Student: How does a nanobody grip a surface where charged lysines and arginines lie among exposed aromatic rings? That is the problem posed by this site on an archaeal DNA-binding protein.

The target sequence is: MDISDITKDSESVSVSAHVVEVGEPRTINTKFGPRDVADAVIEDKTGRINLTLWQEKIDEVKNAKKVEIENAYVREWNNNLSLNFSKNSTLKCVNDGEDEKETTE

The starting nanobody is: QVQLQESGGGLVQAGGSLRLSCAASGSIVGDYDVGWYRQAPGKLRELVAAIDSDDETVYADSVKGRFTISRDNAKNTVYLQMNSLKAEDTAVYYCNAAEYVFGRVQDYWGQGTQVTVSS

Predicted complex (target, then binder):
């Protein structure tokens, strides 16, 4: 679906978008101990939306040019929407240049 | 906007078993970190067990091997199976669901259910 179609009431969101930025990670305390979280921004031709990333997904998206997301859920805070992953969600990343190596220079 | 209702507490003899249930309003138990806390009189509330949206679990050392947390997403309910109960397990047990929005925690608490273990 297009990013512009997403509302606070949207369920099971699937989008294809470019990665605009991945914010600085921060650590929060959870029931499971400290966890790293970062806020990313993704965009398509229709708009931008926030994407909340936990743990290893932070580096996966930071290194990606595009993401393909399925079955994400929406949360709202202060009139801002963010896509979030559940266990039924999927994330596919397309890296810049599609190289599999992390040390290209 | 999540409401939680605990049930299954009561009086039980030491060595016995109880199963606590935490039913949530709304369809979001699978998207939340859900846990059981307990508080005995004069003590701080402590985490007993938790389960996340990926079914990862954590347990307090005092309950490992005796308590099991599980989730039924179809019923929007989290369970705490309590076996081999001891007097020190006597407490009010609270269900908590946590969601994270922009990395901020939002907690929802139930009203609690009493568990009393007699010798």
């Amino acid at each position: 679906m297009d990013i512009s179609d997403i509302t606070k009431d949207s369920e099971s969101v699937s989008v294809s978008a470019h990665v605009v930025e991945v914010g600085e990670p921060r650590t929060i305390n959870t029931k499971f101990g400290p966890r790293d979280v970062a806020d990313a921004v993704i965009e398509d031709k229709t708009g931008r939306i926030n994407l909340t990333l936990w743990q290893e997904k932070i580096d996966e998206v930071k290194n990606a040019k595009k993401v393909e997301i399925e079955n994400a859920y929406v949360r709202e805070w202060n009139n801002n929407l963010s896509l979030n992953f559940s266990k039924n969600s999927t994330l596919k990343c397309v890296n810049d240049g599609e190289d599999e190596k992390e040390t290209t220079e | 906007q999540v409401q939680l209702q605990e049930s299954g507490g009561g009086l039980v003899q030491a060595g016995g078993s109880l199963r606590l249930s935490c039913a949530a309003s709304g369809s979001i138990v699978g998207d939340y970190d859900v846990g059981w806390y307990r508080q005995a009189p004069g003590k701080l509330r402590e985490l007993v067990a938790a389960i996340d949206s990926d079914d990862e679990t954590v347990y307090a050392d005092s309950v490992k091997g005796r308590f099991t947390i599980s989730r039924d997403n179809a019923k929007n309910t989290v369970y705490l199976q309590m076996n081999s109960l001891k007097a020190e397990d006597t407490a009010v047990y609270y269900c908590n669901a946590a969601e994270y929005v922009f990395g901020r925690v939002q907690d929802y608490w139930g009203q609690g259910t009493q568990v009393t273990v007699s010798s």

Tutor: It has to accommodate those charges while covering the nonpolar surface between them. Every structure and change in binding we discuss is a computed prediction, unconfirmed by measurement. Numbering runs sequentially along each chain, without an antibody scheme. Each mutant is compared with the current lead, initially the starting nanobody.

Student: The binder's Y100, in CDR3, rests against the target's I28, T30 and W54. Is Y100F an upgrade for binding?

Tutor: No, it's a predicted downgrade. Phenylalanine meets the same residues, and the binder's D33 adds a backbone hydrogen bond to target K31. The tyrosine hydroxyl seems to matter, but the contacts don't show why.

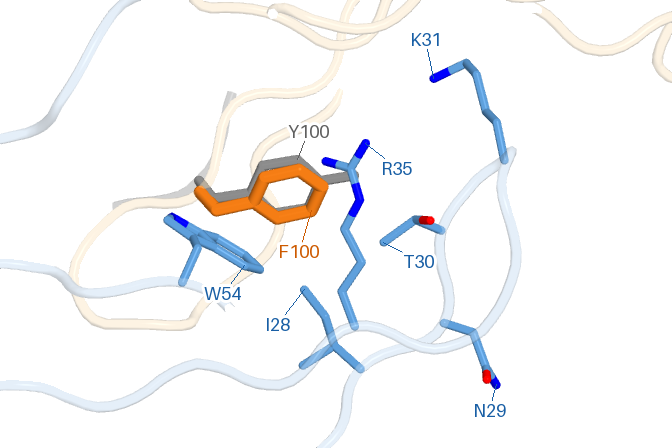
Y100F is shown with the old side chain in gray, the new one in orange, and target residues including I28, T30 and W54 in blue. Here and below, any dashes link polar atoms that lie close in one sampled model; the discussion ignores those that don't recur across predictions.

Student: In CDR1, the binder's D33 lies against target F32. Say we introduce D33Y. Gain, loss, or no real change?

Tutor: A predicted loss. The mutant has no reliably modelled binding arrangement, so I can only suggest that the added bulk or the missing charge is responsible.

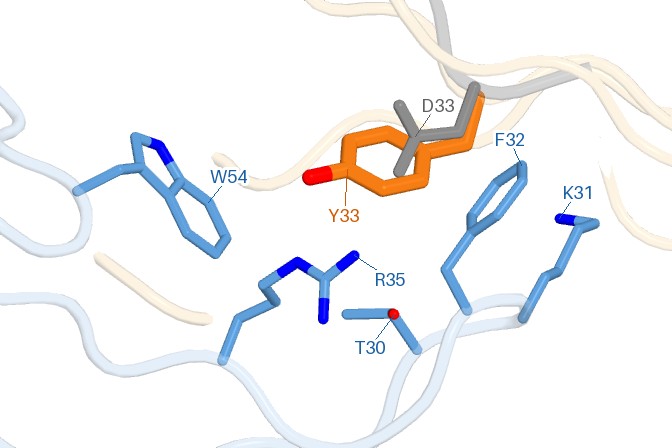
D33Y is shown near target K31, F32 and R35.

Student: The binder's V34 in CDR1 and A98 in CDR3 only graze target K31. Its F102, in CDR3, nestles among target N50, W77, N80, L81 and S82, with a backbone hydrogen bond to R26. Can V34I+A98L+F102D be regarded as beneficial?

Tutor: No, it is predicted to be highly detrimental, and no dependable complex emerges. Putting a carboxylate where a phenyl ring is packed is probably costly, but the other mutations may share the blame.

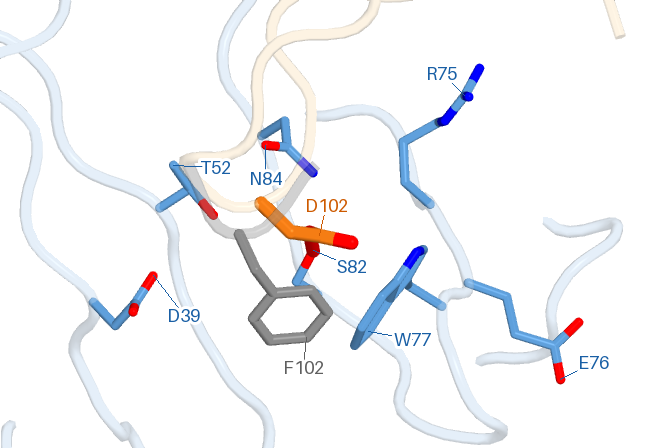
F102D is shown with target D39, W77 and S82.

Student: Back at the binder's Y100, against target I28, T30 and W54, is Y100M an upgrade over the current lead?

Tutor: No, it's a computed downgrade. Methionine keeps target I28 and W54 but loses T30. Binder D33 gains a salt bridge to target R35 and binder G103 a backbone hydrogen bond to target R26, while binder D31 loses its backbone bond to target Y73. Since phenylalanine also falls short, the site apparently prefers the whole phenol group.

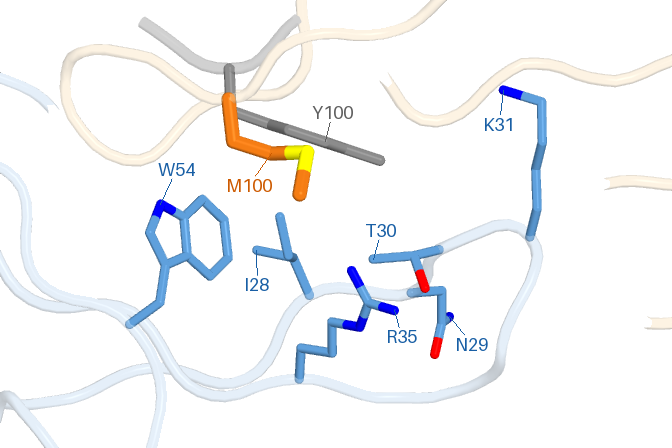
Y100M is shown beside target I28, T30 and W54.

Student: The binder's T57, in CDR2, hardly reaches target F32. With T57I, is there a gain, a loss, or no real change?

Tutor: No real change is predicted. Isoleucine stays just as peripheral, which probably explains the tolerance. Binder E56 picks up contact with target F32, and binder D31 loses its bond to target Y73. The mutation isn't kept.

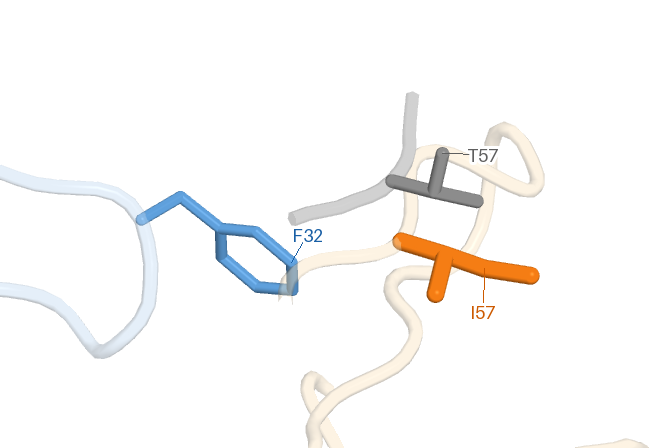
T57I is shown with target F32.

Student: The binder's I51, also in CDR2, only brushes target F32. Can I51F be considered beneficial for engaging the target?

Tutor: No, it is modelled as detrimental. The ring gets no better hold on F32, and the bond from binder D31 to target Y73 disappears. That bond also goes in the neutral T57I, so the contacts leave this result unexplained.

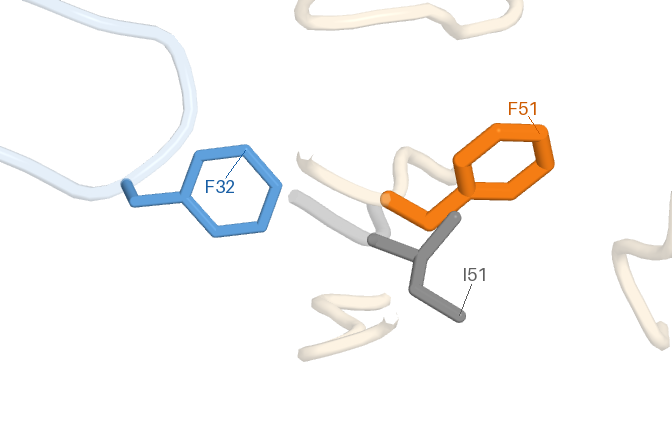
I51F is shown with target F32.

Student: The binder's A50, in CDR2, sits against target K31 and F32. Is A50S an upgrade?

Tutor: No, it's a large predicted downgrade, and the binder can't be placed with confidence. Alanine's methyl probably suits the phenyl ring and the lysine's hydrocarbon stem, whereas a hydroxyl there may shed water without finding a partner.

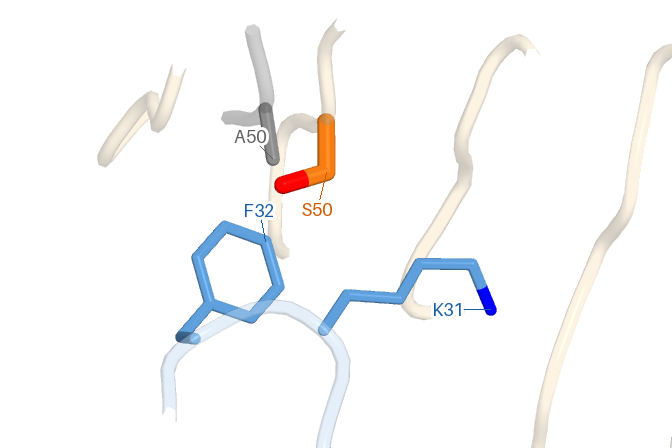
A50S is shown beside target K31 and F32.

Student: The binder's G35 in CDR1 skims target K31, and its D52 in CDR2 contacts target F32. Its F102 occupies the patch around target W77 and bonds to R26. Say we introduce G35N+D52F+F102R. Gain, loss, or no real change?

Tutor: A large computed loss, with no trustworthy arrangement to inspect. Crowding near target K31 and F32, or burying a charge at binder position 102, could each contribute, but this mutant can't separate them.

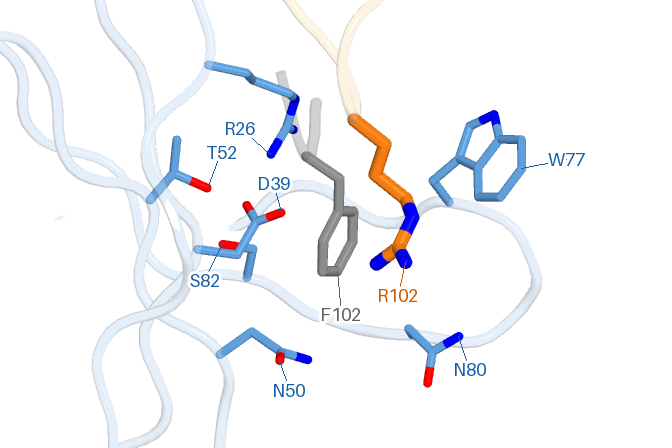
F102R is shown near target R26, N50 and W77, with the mutant laid onto the earlier design's pose.

Student: Suppose the binder's F102 stays aromatic among target N50, W77, N80, L81 and S82. Can F102Y be regarded as beneficial?

Tutor: No, it is predicted to be detrimental. Tyrosine keeps the bond to target R26 and adds hydrogen bonds to the backbone of N80 and L81. However, packing against L81 goes, as does binder D31's bond to target Y73. The new bonds may not repay the cost of stripping water from the hydroxyl.

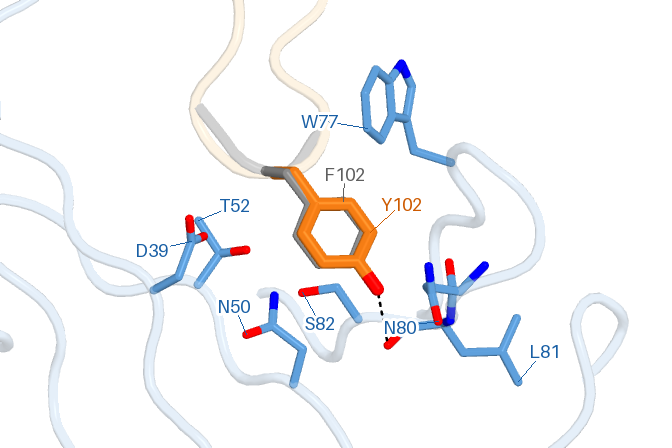
F102Y is shown among target W77, N80 and L81.

Student: Returning to the binder's D33, against target F32, is D33S an upgrade?

Tutor: No, it's a modelled downgrade, although serine retains that contact and hydrogen-bonds to target K31. With both a large and a small neutral replacement faring worse, I infer that aspartate's charge helps near target K31 and R35.

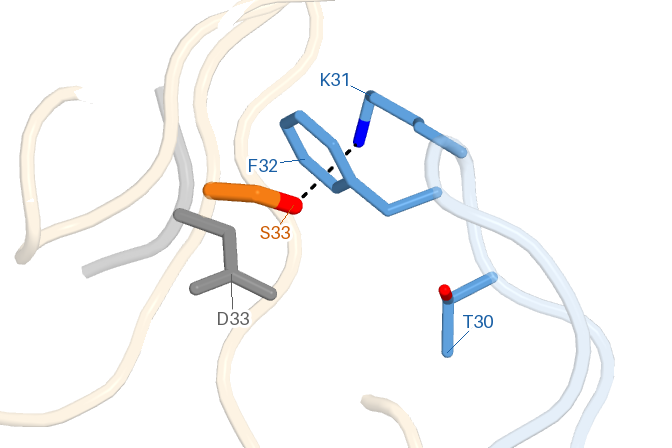
D33S is shown with target T30, K31 and F32.

Student: The binder's S53, in CDR2, has only a glancing contact with target K87. Say we introduce S53V. Gain, loss, or no real change?

Tutor: A predicted gain, making this the current lead. Valine presses against target S86, and its backbone hydrogen-bonds to that of K87. Binder D55 now leans on that lysine too. Beta-branched valine favors an extended backbone, which may help it pair with this target loop.

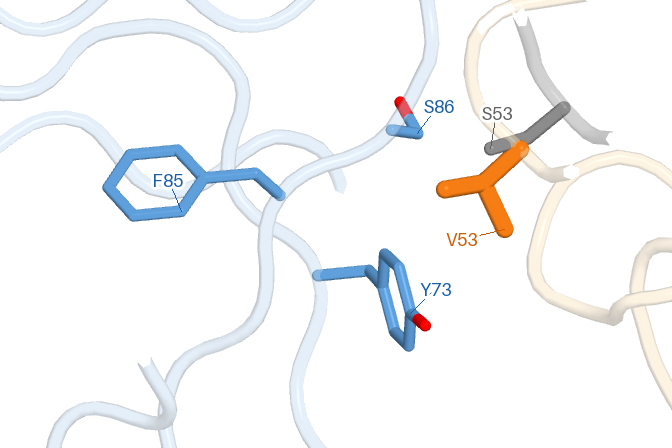
S53V is shown near target Y73, F85 and S86.

Student: Next door, the binder's D54 scarcely meets target S86 and K87. Can D54F be considered beneficial?

Tutor: Yes, it is predicted to be highly beneficial, and it joins S53V in the current lead. The ring lies against target F85, S86 and E105, while binder D31 trades a salt bridge with target R75 for a backbone hydrogen bond. Phenylalanine probably covers surface that aspartate leaves bare, and it also removes a negative charge near target E105.

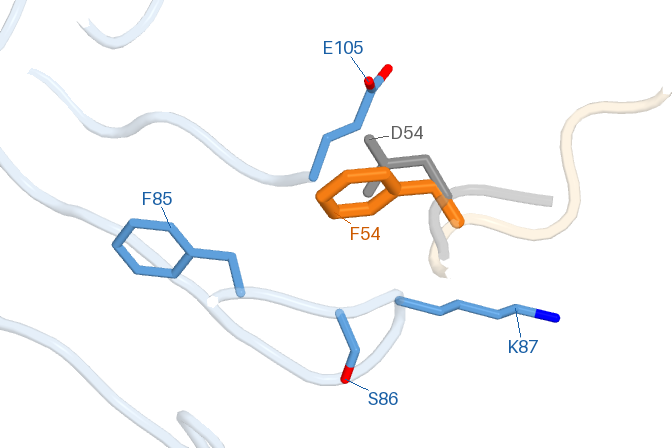
D54F is shown with target F85, S86, K87 and E105.

Student: The binder's A98 makes minimal contact with target K31. Is A98E an upgrade over the current lead?

Tutor: No, it's a sideways move in the predictions, so alanine stays. Glutamate forms a salt bridge with that lysine, but the attraction may only offset the cost of desolvating the charges.

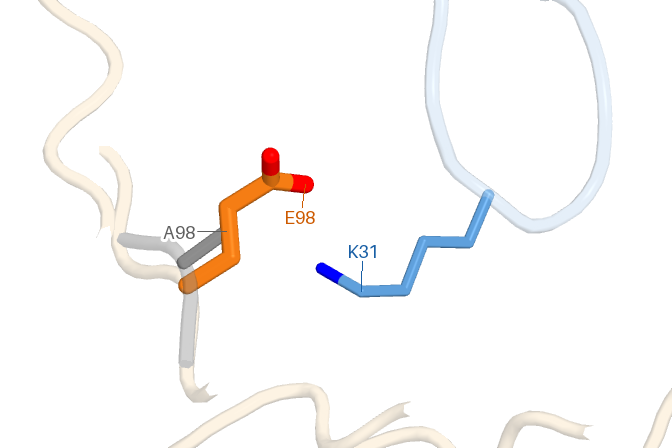
A98E is shown with target K31.

Student: The binder's I28 in CDR1 and Q106 in CDR3 have no consistent target partners. Its D31, in CDR1, rests on target Y73 and makes backbone hydrogen bonds to Y73 and R75. Does I28D+D31Y+Q106R bring a gain, a loss, or no real change?

Tutor: A computed gain, and all three mutations enter the current lead. Binder Y31 contacts target Y73 and S86, without the old backbone bonds. Binder R106 lies against target W77 and hydrogen-bonds to the backbone of E76, while binder D28 remains unengaged. Binder F54 and Y100 add contacts with target K87 and T30, respectively, and binder Y32 loses target R75. Aromatic packing and an arginine against a tryptophan are both plausible benefits, but no single mutation can take the credit.

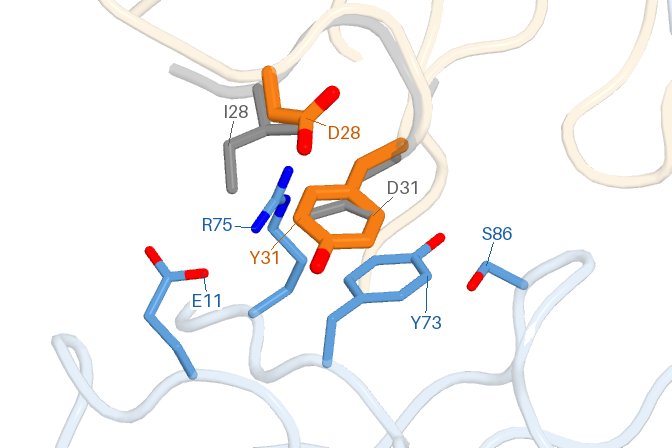
The binder's D31Y and I28D are shown with target Y73, R75 and S86.

Student: The binder's G35 still just skims target K31. Can G35Q be regarded as beneficial?

Tutor: No, it is predicted to be severely detrimental. Glutamine reaches that lysine, but the binder's framework Y37 and its A50 both lose hold of it, and binder V53 loses packing against target S86. Glycine probably leaves room for the lysine, which would also fit the poor showing of the mutant containing G35N.

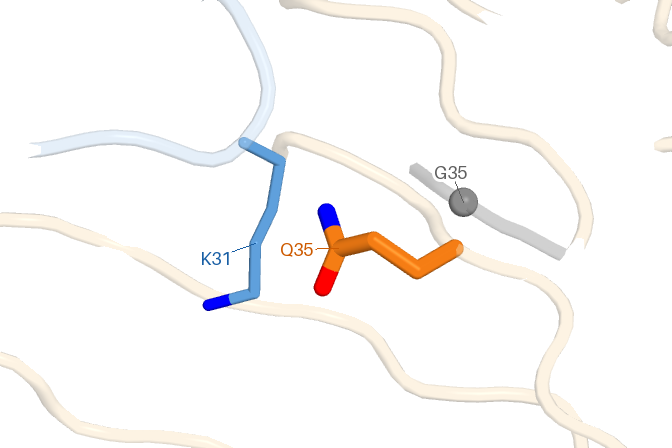
G35Q is shown with target K31.

Student: The binder's Y31 now touches target Y73 and S86. Is Y31L an upgrade?

Tutor: No, it's a predicted sideways move, and tyrosine stays. Leucine keeps target Y73, loses S86 and makes a backbone hydrogen bond to R75, against which binder Y32 and E99 also settle. An aromatic ring seems unnecessary here.

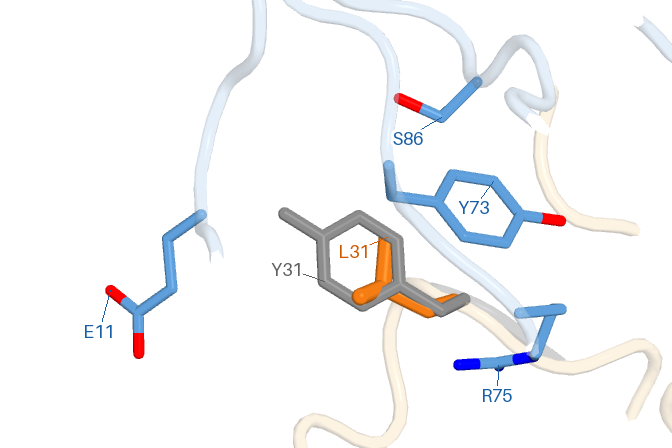
Y31L is shown near target Y73, R75 and S86.

Student: Which design comes out best overall?

Tutor: The one carrying I28D+D31Y+S53V+D54F+Q106R. It is predicted to bind far better than the starting nanobody, and its interface is modelled with confidence.

Its sequence is: QVQLQESGGGLVQAGGSLRLSCAASGSDVGYYDVGWYRQAPGKLRELVAAIDVFDETVYADSVKGRFTISRDNAKNTVYLQMNSLKAEDTAVYYCNAAEYVFGRVRDYWGQGTQVTVSS

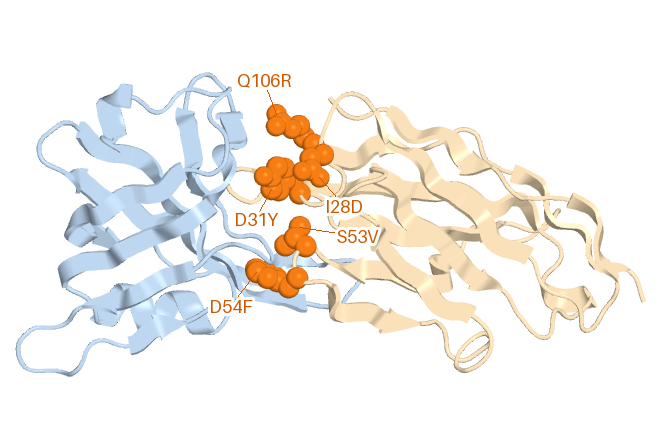
The whole final complex is shown with the target pale blue, the binder pale orange, and side chains that differ from the start as orange spheres.

Student: So what does this target want from a binder?

Tutor: The predictions favor nonpolar side chains against the target's F85 to K87 loop: valine at binder position 53 and especially phenylalanine at 54. In CDR3, they favor tyrosine at 100 against target I28, T30 and W54, and phenylalanine at 102 beside target W77. Around target K31 and F32, they favor keeping the binder's tiny G35, small nonpolar A50 and acidic D33. The binder's D28, Y31 and R106 help as a set, with leucine doing about as well at 31.

They argue against filling the space around target K31, adding hydroxyls at binder positions 50 or 102, and, less certainly, placing a charge at 102. An extra hydrogen bond or salt bridge is not by itself a reason to expect tighter binding.